Minibinder mutations against a bacterial GIY-YIG nuclease family protein

The surface covered by the binder was one face of a target helix together with the neighbouring loops, a patch of exposed hydrophobic side chains mixed with polar and positively charged ones. The target was a bacterial GIY-YIG nuclease family protein, or possibly one domain of it, and the binder was a helical minibinder of 91 residues. All structures were predicted, and all effects on binding were computed from those models rather than measured.

Target sequence: MTSGIYQLLIYLPYKVDIEIGKLGRFQFKSGYYVYTGSAMNGLESRITRHKRKQKRLHWHIDYLLEYAEIIDAVTYPTKDRLECAFNNRILLMQNCQIPVKYFGSSDCNCITHLLYFEEKPNIAP

Starting binder sequence: QEEKLIKELLSLLFKIAESNGKVSEEDRIMLESIKNNYEKMGEKDIAEDLQKILDAMEKKATKDNKPLVEKIDKVAPKYIEKVANRKLQQQ

Modelled complex:
């Protein structure tokens, strides 16, 4: 099993209000989202699970993925804890907006691991 | 303005950290220029942080520059938070 960091490029085709677990209810704009996460028990297994439409809702991203589509996924195999470092690369990109504070970031000091773009961002390594 | 300057700073610091502390002469000159701009703006705390990073560059002329990366990792988080908070204010 390969552990590491992954980033999901997600497309939401329409504006929608979503209850994100216990975090709260937020309005999500149509457009592109980048989600940064880590998988300690297998990158491919985690990404495959995120792509499934029928699953028990567990992570914040699961609630968004009920309405949105994963259009790309990038992985970075590593044993190091680099989730925040990779997320920060996205945060500093031009035209990046923060849709929801504390989304997917309970294990770190990042303000959010979900970032929004009006235009499709280039997240290739 | 101030937002552009802090983003330029963080991009430079992350570039250096990702290279395991490799620093070109251009990188050093750019960081020194950014520090001087903050001094002119009266931003003493960030200028002091940047001087400490610059000092680590001059003291570490070896193939291993882990101390520089560690200094960047100690400094960068509070300025990343400033960028994020500014984005939230502007949305």

At the start, binder helix 1 placed L10 against target L92 and F14 against target N88 and L92, while its E18 formed a salt bridge with target R89. Along helix 4, binder I80, A84, K87 and L88 lay against target N88, I111, L91 and I98/K101, respectively, and the terminal Q91 reached target Q97 and I98. Each step was compared with the parent sequence, meaning the best design up to that point.

Step 1. With K87Y, the binder was predicted to hold the target more loosely than the parent sequence did. Binder K87, in helix 4, had rested on target L91 and hydrogen-bonded to the backbone of C96. Lysine offers a flexible hydrocarbon stem with a polar tip, a combination that a rigid ring may reproduce poorly here. The variant could not be placed reliably on the target, so this remained an inference. K87 was kept.

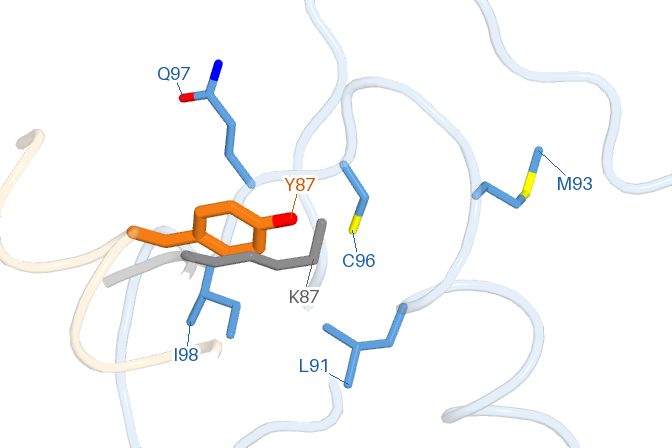
K87Y near target L91, C96 and I98, with the old side chain in gray, the new one in orange and target residues in blue. Dashes in these pictures mark polar contacts in a single prediction; the description keeps to bonds found in a majority of the models.

Step 2. F14Y was computed to be favorable for binding. Binder F14, in helix 1, had lain against target N88 and L92, whereas tyrosine lay against A85 and N88 and hydrogen-bonded to N88. Nearby, binder E18 gained packing against target F86 and R89, and binder N20 formed a hydrogen bond to target D80. Keeping the ring while adding a hydroxyl probably suited this partly polar surface. The variant became the parent sequence.

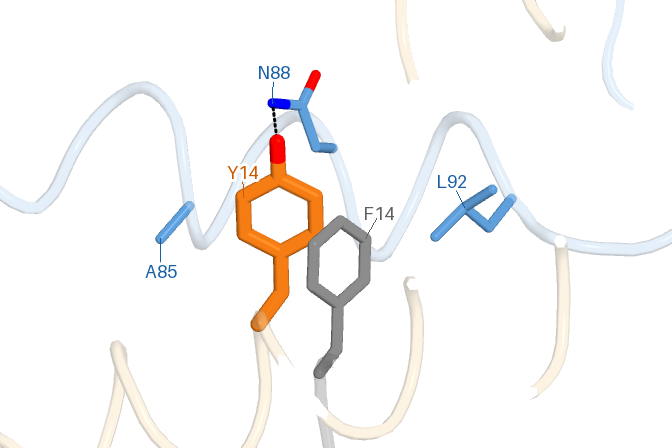
F14Y with target A85, N88 and L92.

Step 3. Y14R left predicted affinity far below that of the parent sequence. The tyrosine had covered target A85 and N88 and bonded to the latter, while the arginine variant gave no dependable model of the complex. Losing the ring and bringing a positive charge close to target R89 were both plausible causes. Y14 stayed.

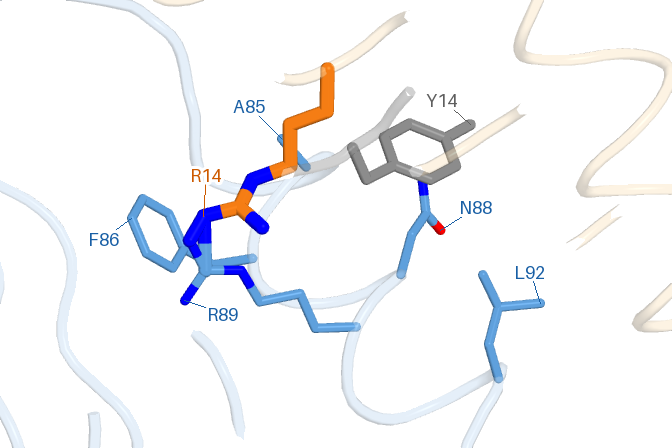
Y14R with target A85, N88, R89 and L92.

Step 4. The I80F variant performed far worse against the target in the predictions. Binder I80, in helix 4, had nestled against target N88, L91 and L92. No trustworthy binding arrangement emerged with phenylalanine. The larger, flat ring may not have fitted a space that accommodated a branched aliphatic side chain, and the mutation was dropped.

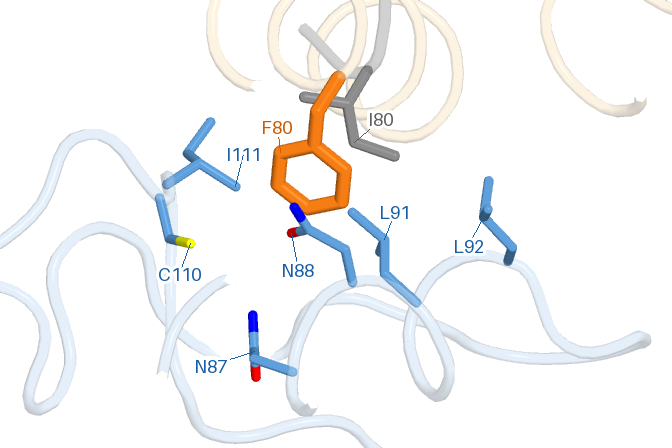
I80F with target N88, L91, L92 and I111.

Step 5. L10R+Y14M was expected to bind far more loosely than the parent sequence. In binder helix 1, L10 had contacted target L92, and Y14 had contacted A85 and N88. The variant's position on the target was uncertain. Arginine put a charge beside a hydrophobic leucine and methionine removed both ring and hydroxyl, but their effects could not be separated. Neither was kept.

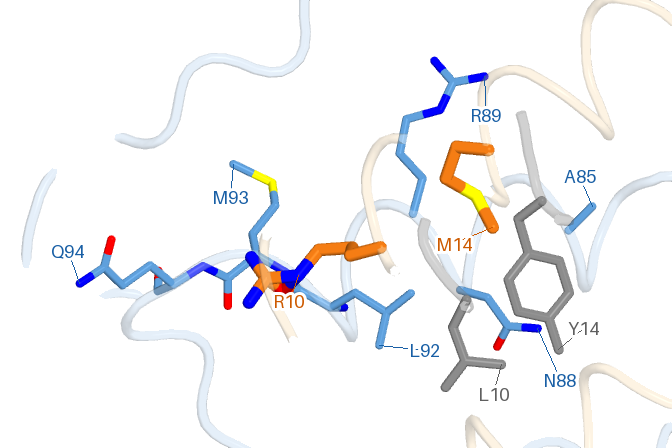
L10R+Y14M with target A85, N88, R89 and L92.

Step 6. E18I+A56I was predicted to be strongly favorable for binding. Binder E18 had touched target A85, F86 and R89 and formed a salt bridge with R89. Isoleucine kept the same neighbours without the charge pair, plausibly making a better match for the alanine, the aromatic ring and the arginine's hydrocarbon stem. Binder Y14 gained contact with target L92, while the bond from binder N20 to target D80 disappeared. Position 56, in binder helix 3, had no consistent contact with the target before or after. This step alone could not divide the credit, and both mutations entered the parent sequence.

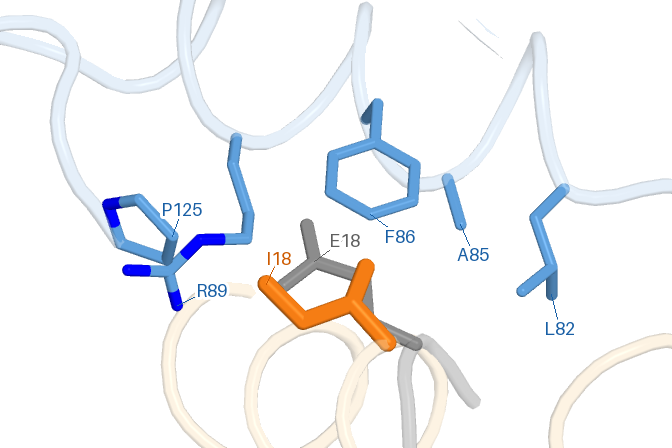
E18I with target A85, F86 and R89.

Step 7. After I18E, computed affinity fell far below that of the parent sequence. Glutamate still touched target A85, F86 and R89 and restored the salt bridge, but binder Y14 lost target L92 and binder A84 lost target L91. Because I56 remained, this reversal isolated the value of isoleucine at position 18. The salt bridge apparently did not repay the cost of placing a carboxylate on a largely nonpolar patch. I18 was retained.

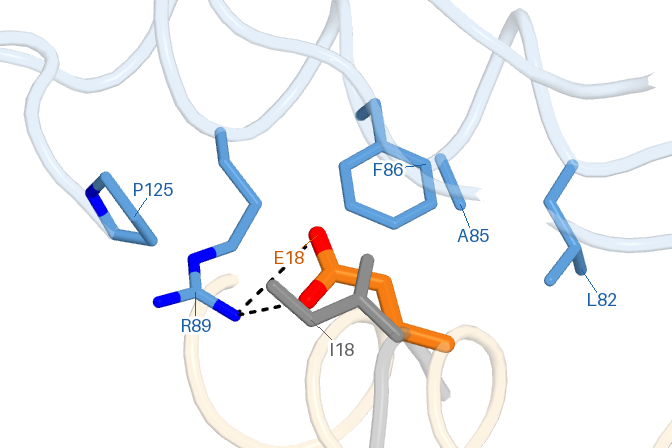
I18E with target A85, F86 and R89.

Step 8. In the models, the I18T variant performed far worse than the parent sequence. Threonine kept the contacts with target A85, F86 and R89 and added a hydrogen bond to R89, while binder A84 lost contact with target L91. Threonine is branched like isoleucine but smaller and more polar, so the result again suggested that hydrophobic coverage mattered more than a polar bond to R89. It was not carried forward.

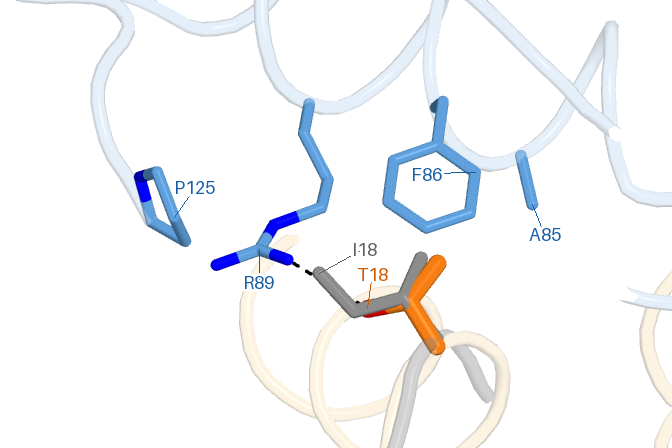
I18T with target A85, F86 and R89.

Step 9. K87E+L88F was predicted to bind far more loosely. Binder K87 had engaged target L91 and the C96 backbone, and binder L88 had contacted target I98, K101 and I111. The binder shifted: E87 formed a salt bridge with target K101, and F88 met target K29, Q97, I98, P99 and Y116, with a backbone hydrogen bond to I98. Binder K7 and Q89 found new partners, but binder Q91 lost its hold on target Q97 and I98. The new contacts evidently did not make up for the old arrangement, though neither mutation could be blamed individually. Both were discarded.

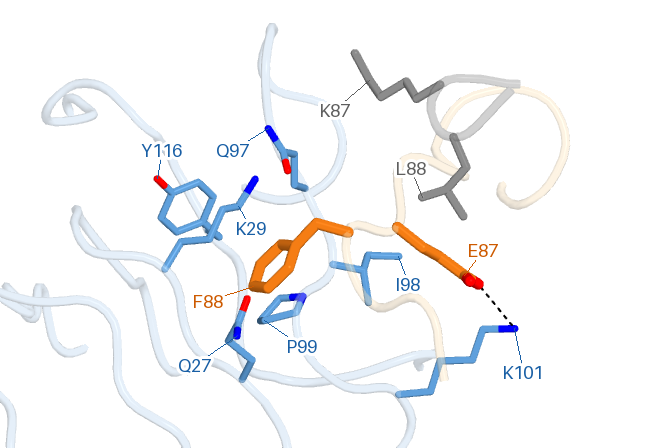
K87E+L88F with target K29, I98, K101 and Y116, with the old binder laid onto the new pose.

Step 10. Y14D was strongly unfavorable for modelled binding. Binder Y14 had by then spanned target A85, N88, R89 and L92, with its hydrogen bond to N88. Aspartate made only a salt bridge to R89, and binder I80 also lost target L92. A short charged side chain apparently could not replace the surface covered by the ring, so Y14 remained.

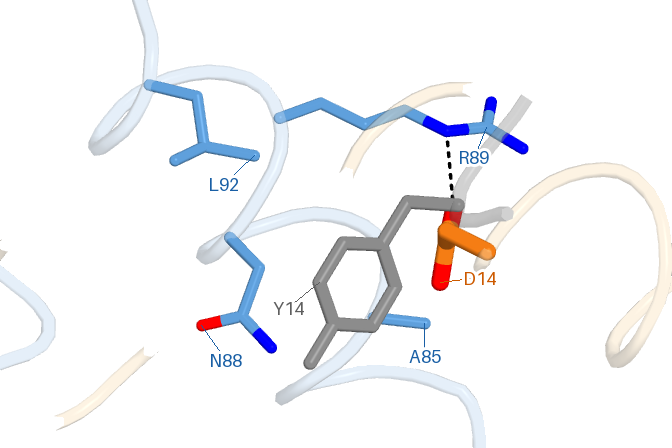
Y14D with target A85, N88, R89 and L92.

Step 11. Y14F+I18E lowered predicted affinity sharply. Binder F14 contacted only target N88 and L92, without the hydrogen bond, and binder E18 exchanged isoleucine's packing for a salt bridge to target R89. Binder I80 and A84 lost target L92 and L91, respectively. Both mutations undid earlier gains, but I18E alone had already caused a large drop, so the hydroxyl's share was unclear. The parent sequence was unchanged.

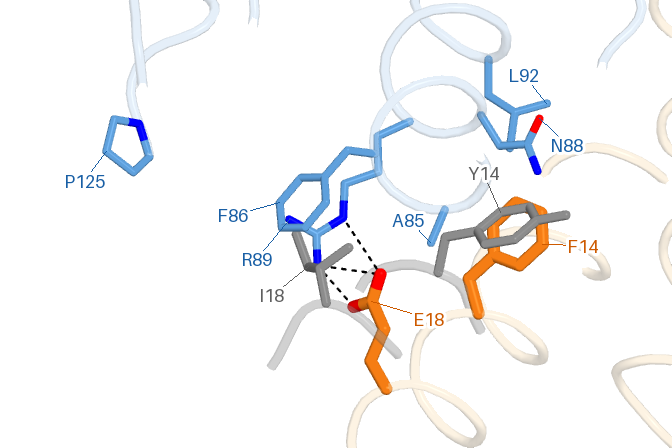
Y14F+I18E with target A85, F86, N88, R89 and L92.

Step 12. Against the target, K15R+A84P was computed to perform far worse than the parent sequence. Binder K15 had only grazed target R89, while binder A84 had sat against target L91 and I111. The variant yielded no reliable complex. Proline lacks a backbone amide hydrogen and could have distorted helix 4, making it the likelier cause, although neither mutation was tested alone. Neither was adopted.

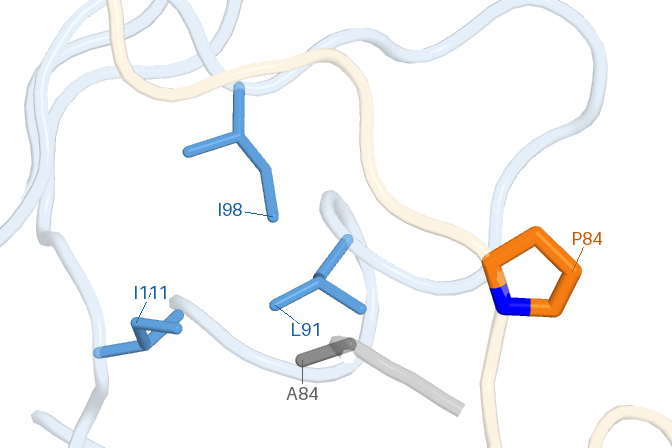
A84P with target L91, I98 and I111, with the variant laid onto the earlier design's pose.

Step 13. With I18T+K87Y, the binder was expected to hold the target far more loosely. Binder T18 kept isoleucine's neighbours and hydrogen-bonded to target R89, but binder Y14 lost contact with that arginine. Binder Y87 lay against target L91, C96 and I98, with a backbone bond to I98 in place of lysine's bond to C96. Binder Q89 gained target K29 and Q97, while binder Q91 lost Q97 and its bond to I98. Each mutation had been detrimental separately, and the pair was also dropped.

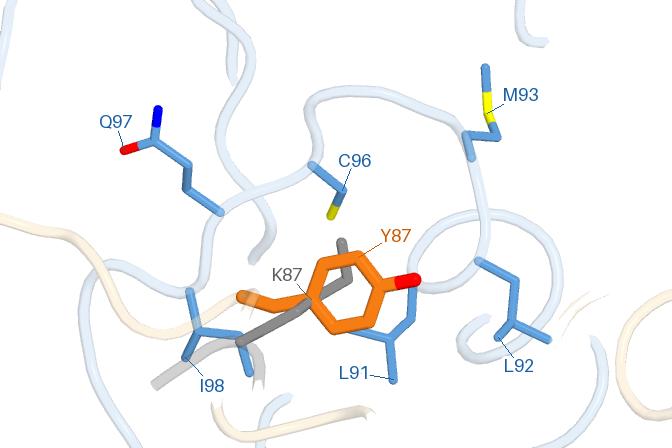
K87Y with target L91, C96, Q97 and I98.

Step 14. A17L+A84H was predicted to be strongly unfavorable for binding. In binder helix 1, A17 had brushed target L82 and A85, and leucine brushed only L82. In helix 4, H84 touched target L91 and I111, just as alanine had. These contacts did not explain the drop, although a bulky, polar histidine might have been poorly suited to two aliphatic neighbours. The pair was set aside.

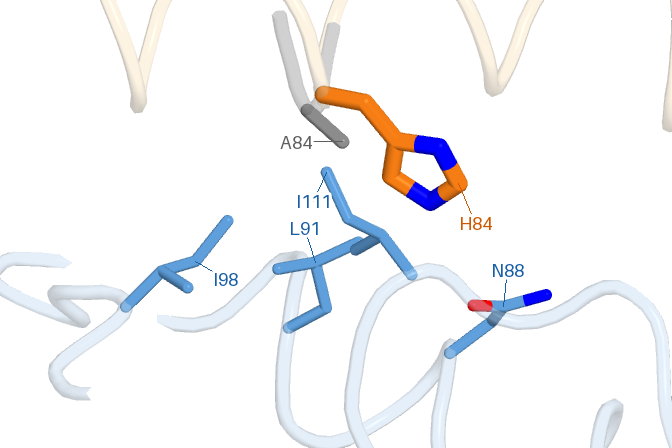
A84H with target N88, L91, I98 and I111.

Step 15. L10I+Y14N reduced computed affinity relative to the parent sequence. Binder I10 kept leucine's contact with target L92. Binder N14 touched target A85 and hydrogen-bonded to its backbone and to N88, but lacked tyrosine's reach to R89 and L92. Binder I80 and A84 again lost target L92 and L91. Hydrogen bonds seemed insufficient without the ring, though a contribution from L10I could not be excluded. Neither mutation was kept.

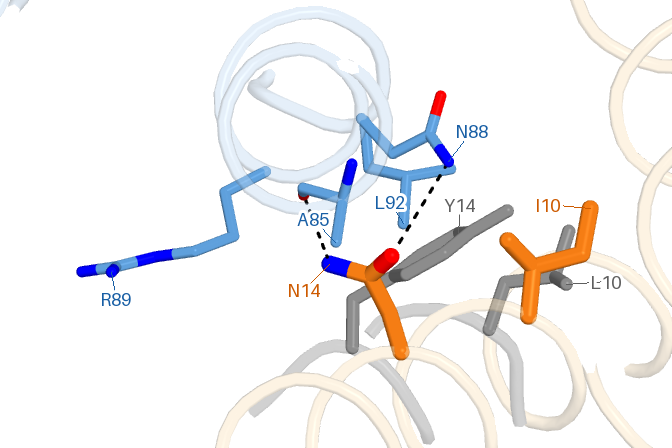
L10I+Y14N with target A85, N88, R89 and L92.

Step 16. The A17L variant performed better than the parent sequence in the predictions. Where alanine had brushed target L82 and A85, leucine made only marginal contact with L82. Binder K87 gained target I98, and binder A84 lost target L91. The contacts gave no clear reason for the gain, which may have been indirect. The result did point to A84H as the source of the drop in step 14. A17L joined the parent sequence.

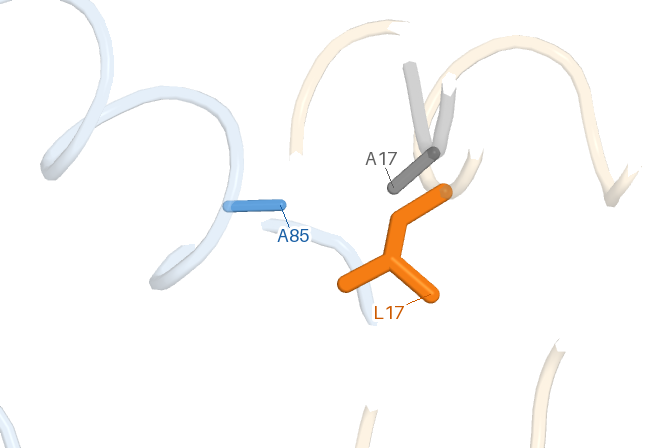
A17L with target A85.

Step 17. With A84F, binding was predicted to be looser than for the parent sequence. Binder A84 had touched target I111, whereas phenylalanine reached L91, I98 and I111, and binder V83 gained target L92. The added contacts did not account for the decline. Taken with the histidine result, it suggested that a bulky side chain here kept helix 4 from sitting comfortably, even when hydrophobic. A84 stayed.

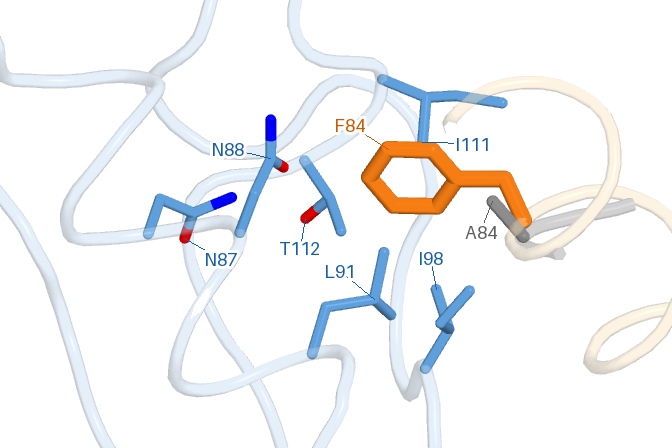
A84F with target L91, I98 and I111.

The best design overall was the one from step 16, carrying F14Y+A17L+E18I+A56I. It was predicted to bind far better than the starting design, and its interface was modelled with confidence.

Final binder sequence: QEEKLIKELLSLLYKILISNGKVSEEDRIMLESIKNNYEKMGEKDIAEDLQKILDIMEKKATKDNKPLVEKIDKVAPKYIEKVANRKLQQQ

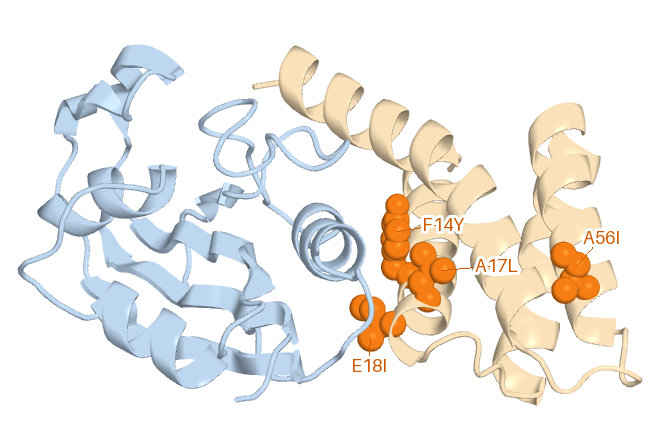
The whole final complex, with the target in pale blue, the binder in pale orange and the side chains that differ from the start as orange spheres.

For this target, the predictions favored broad packing by binder helices 1 and 4, supported by well-placed hydrogen bonds. In helix 1, they favored tyrosine at position 14, covering target A85, N88, R89 and L92 and bonding to N88, and hydrophobic isoleucine at position 18, against target A85, F86 and R89. Leucine at binder position 17 helped for unclear reasons, L10 stayed against target L92, and the value of I56 was never isolated. In helix 4, they favored isoleucine over phenylalanine at position 80, a small alanine at 84 beside target I111, and lysine at 87, lying on target L91 and I98 and bonding to the C96 backbone. Binder L88 and Q91 completed the interface around target I98. The predictions argued against rings at binder positions 80, 84 and 87, probably against proline in helix 4, and above all against trading the packing at positions 14 and 18 for a salt bridge or hydrogen bond to target R89.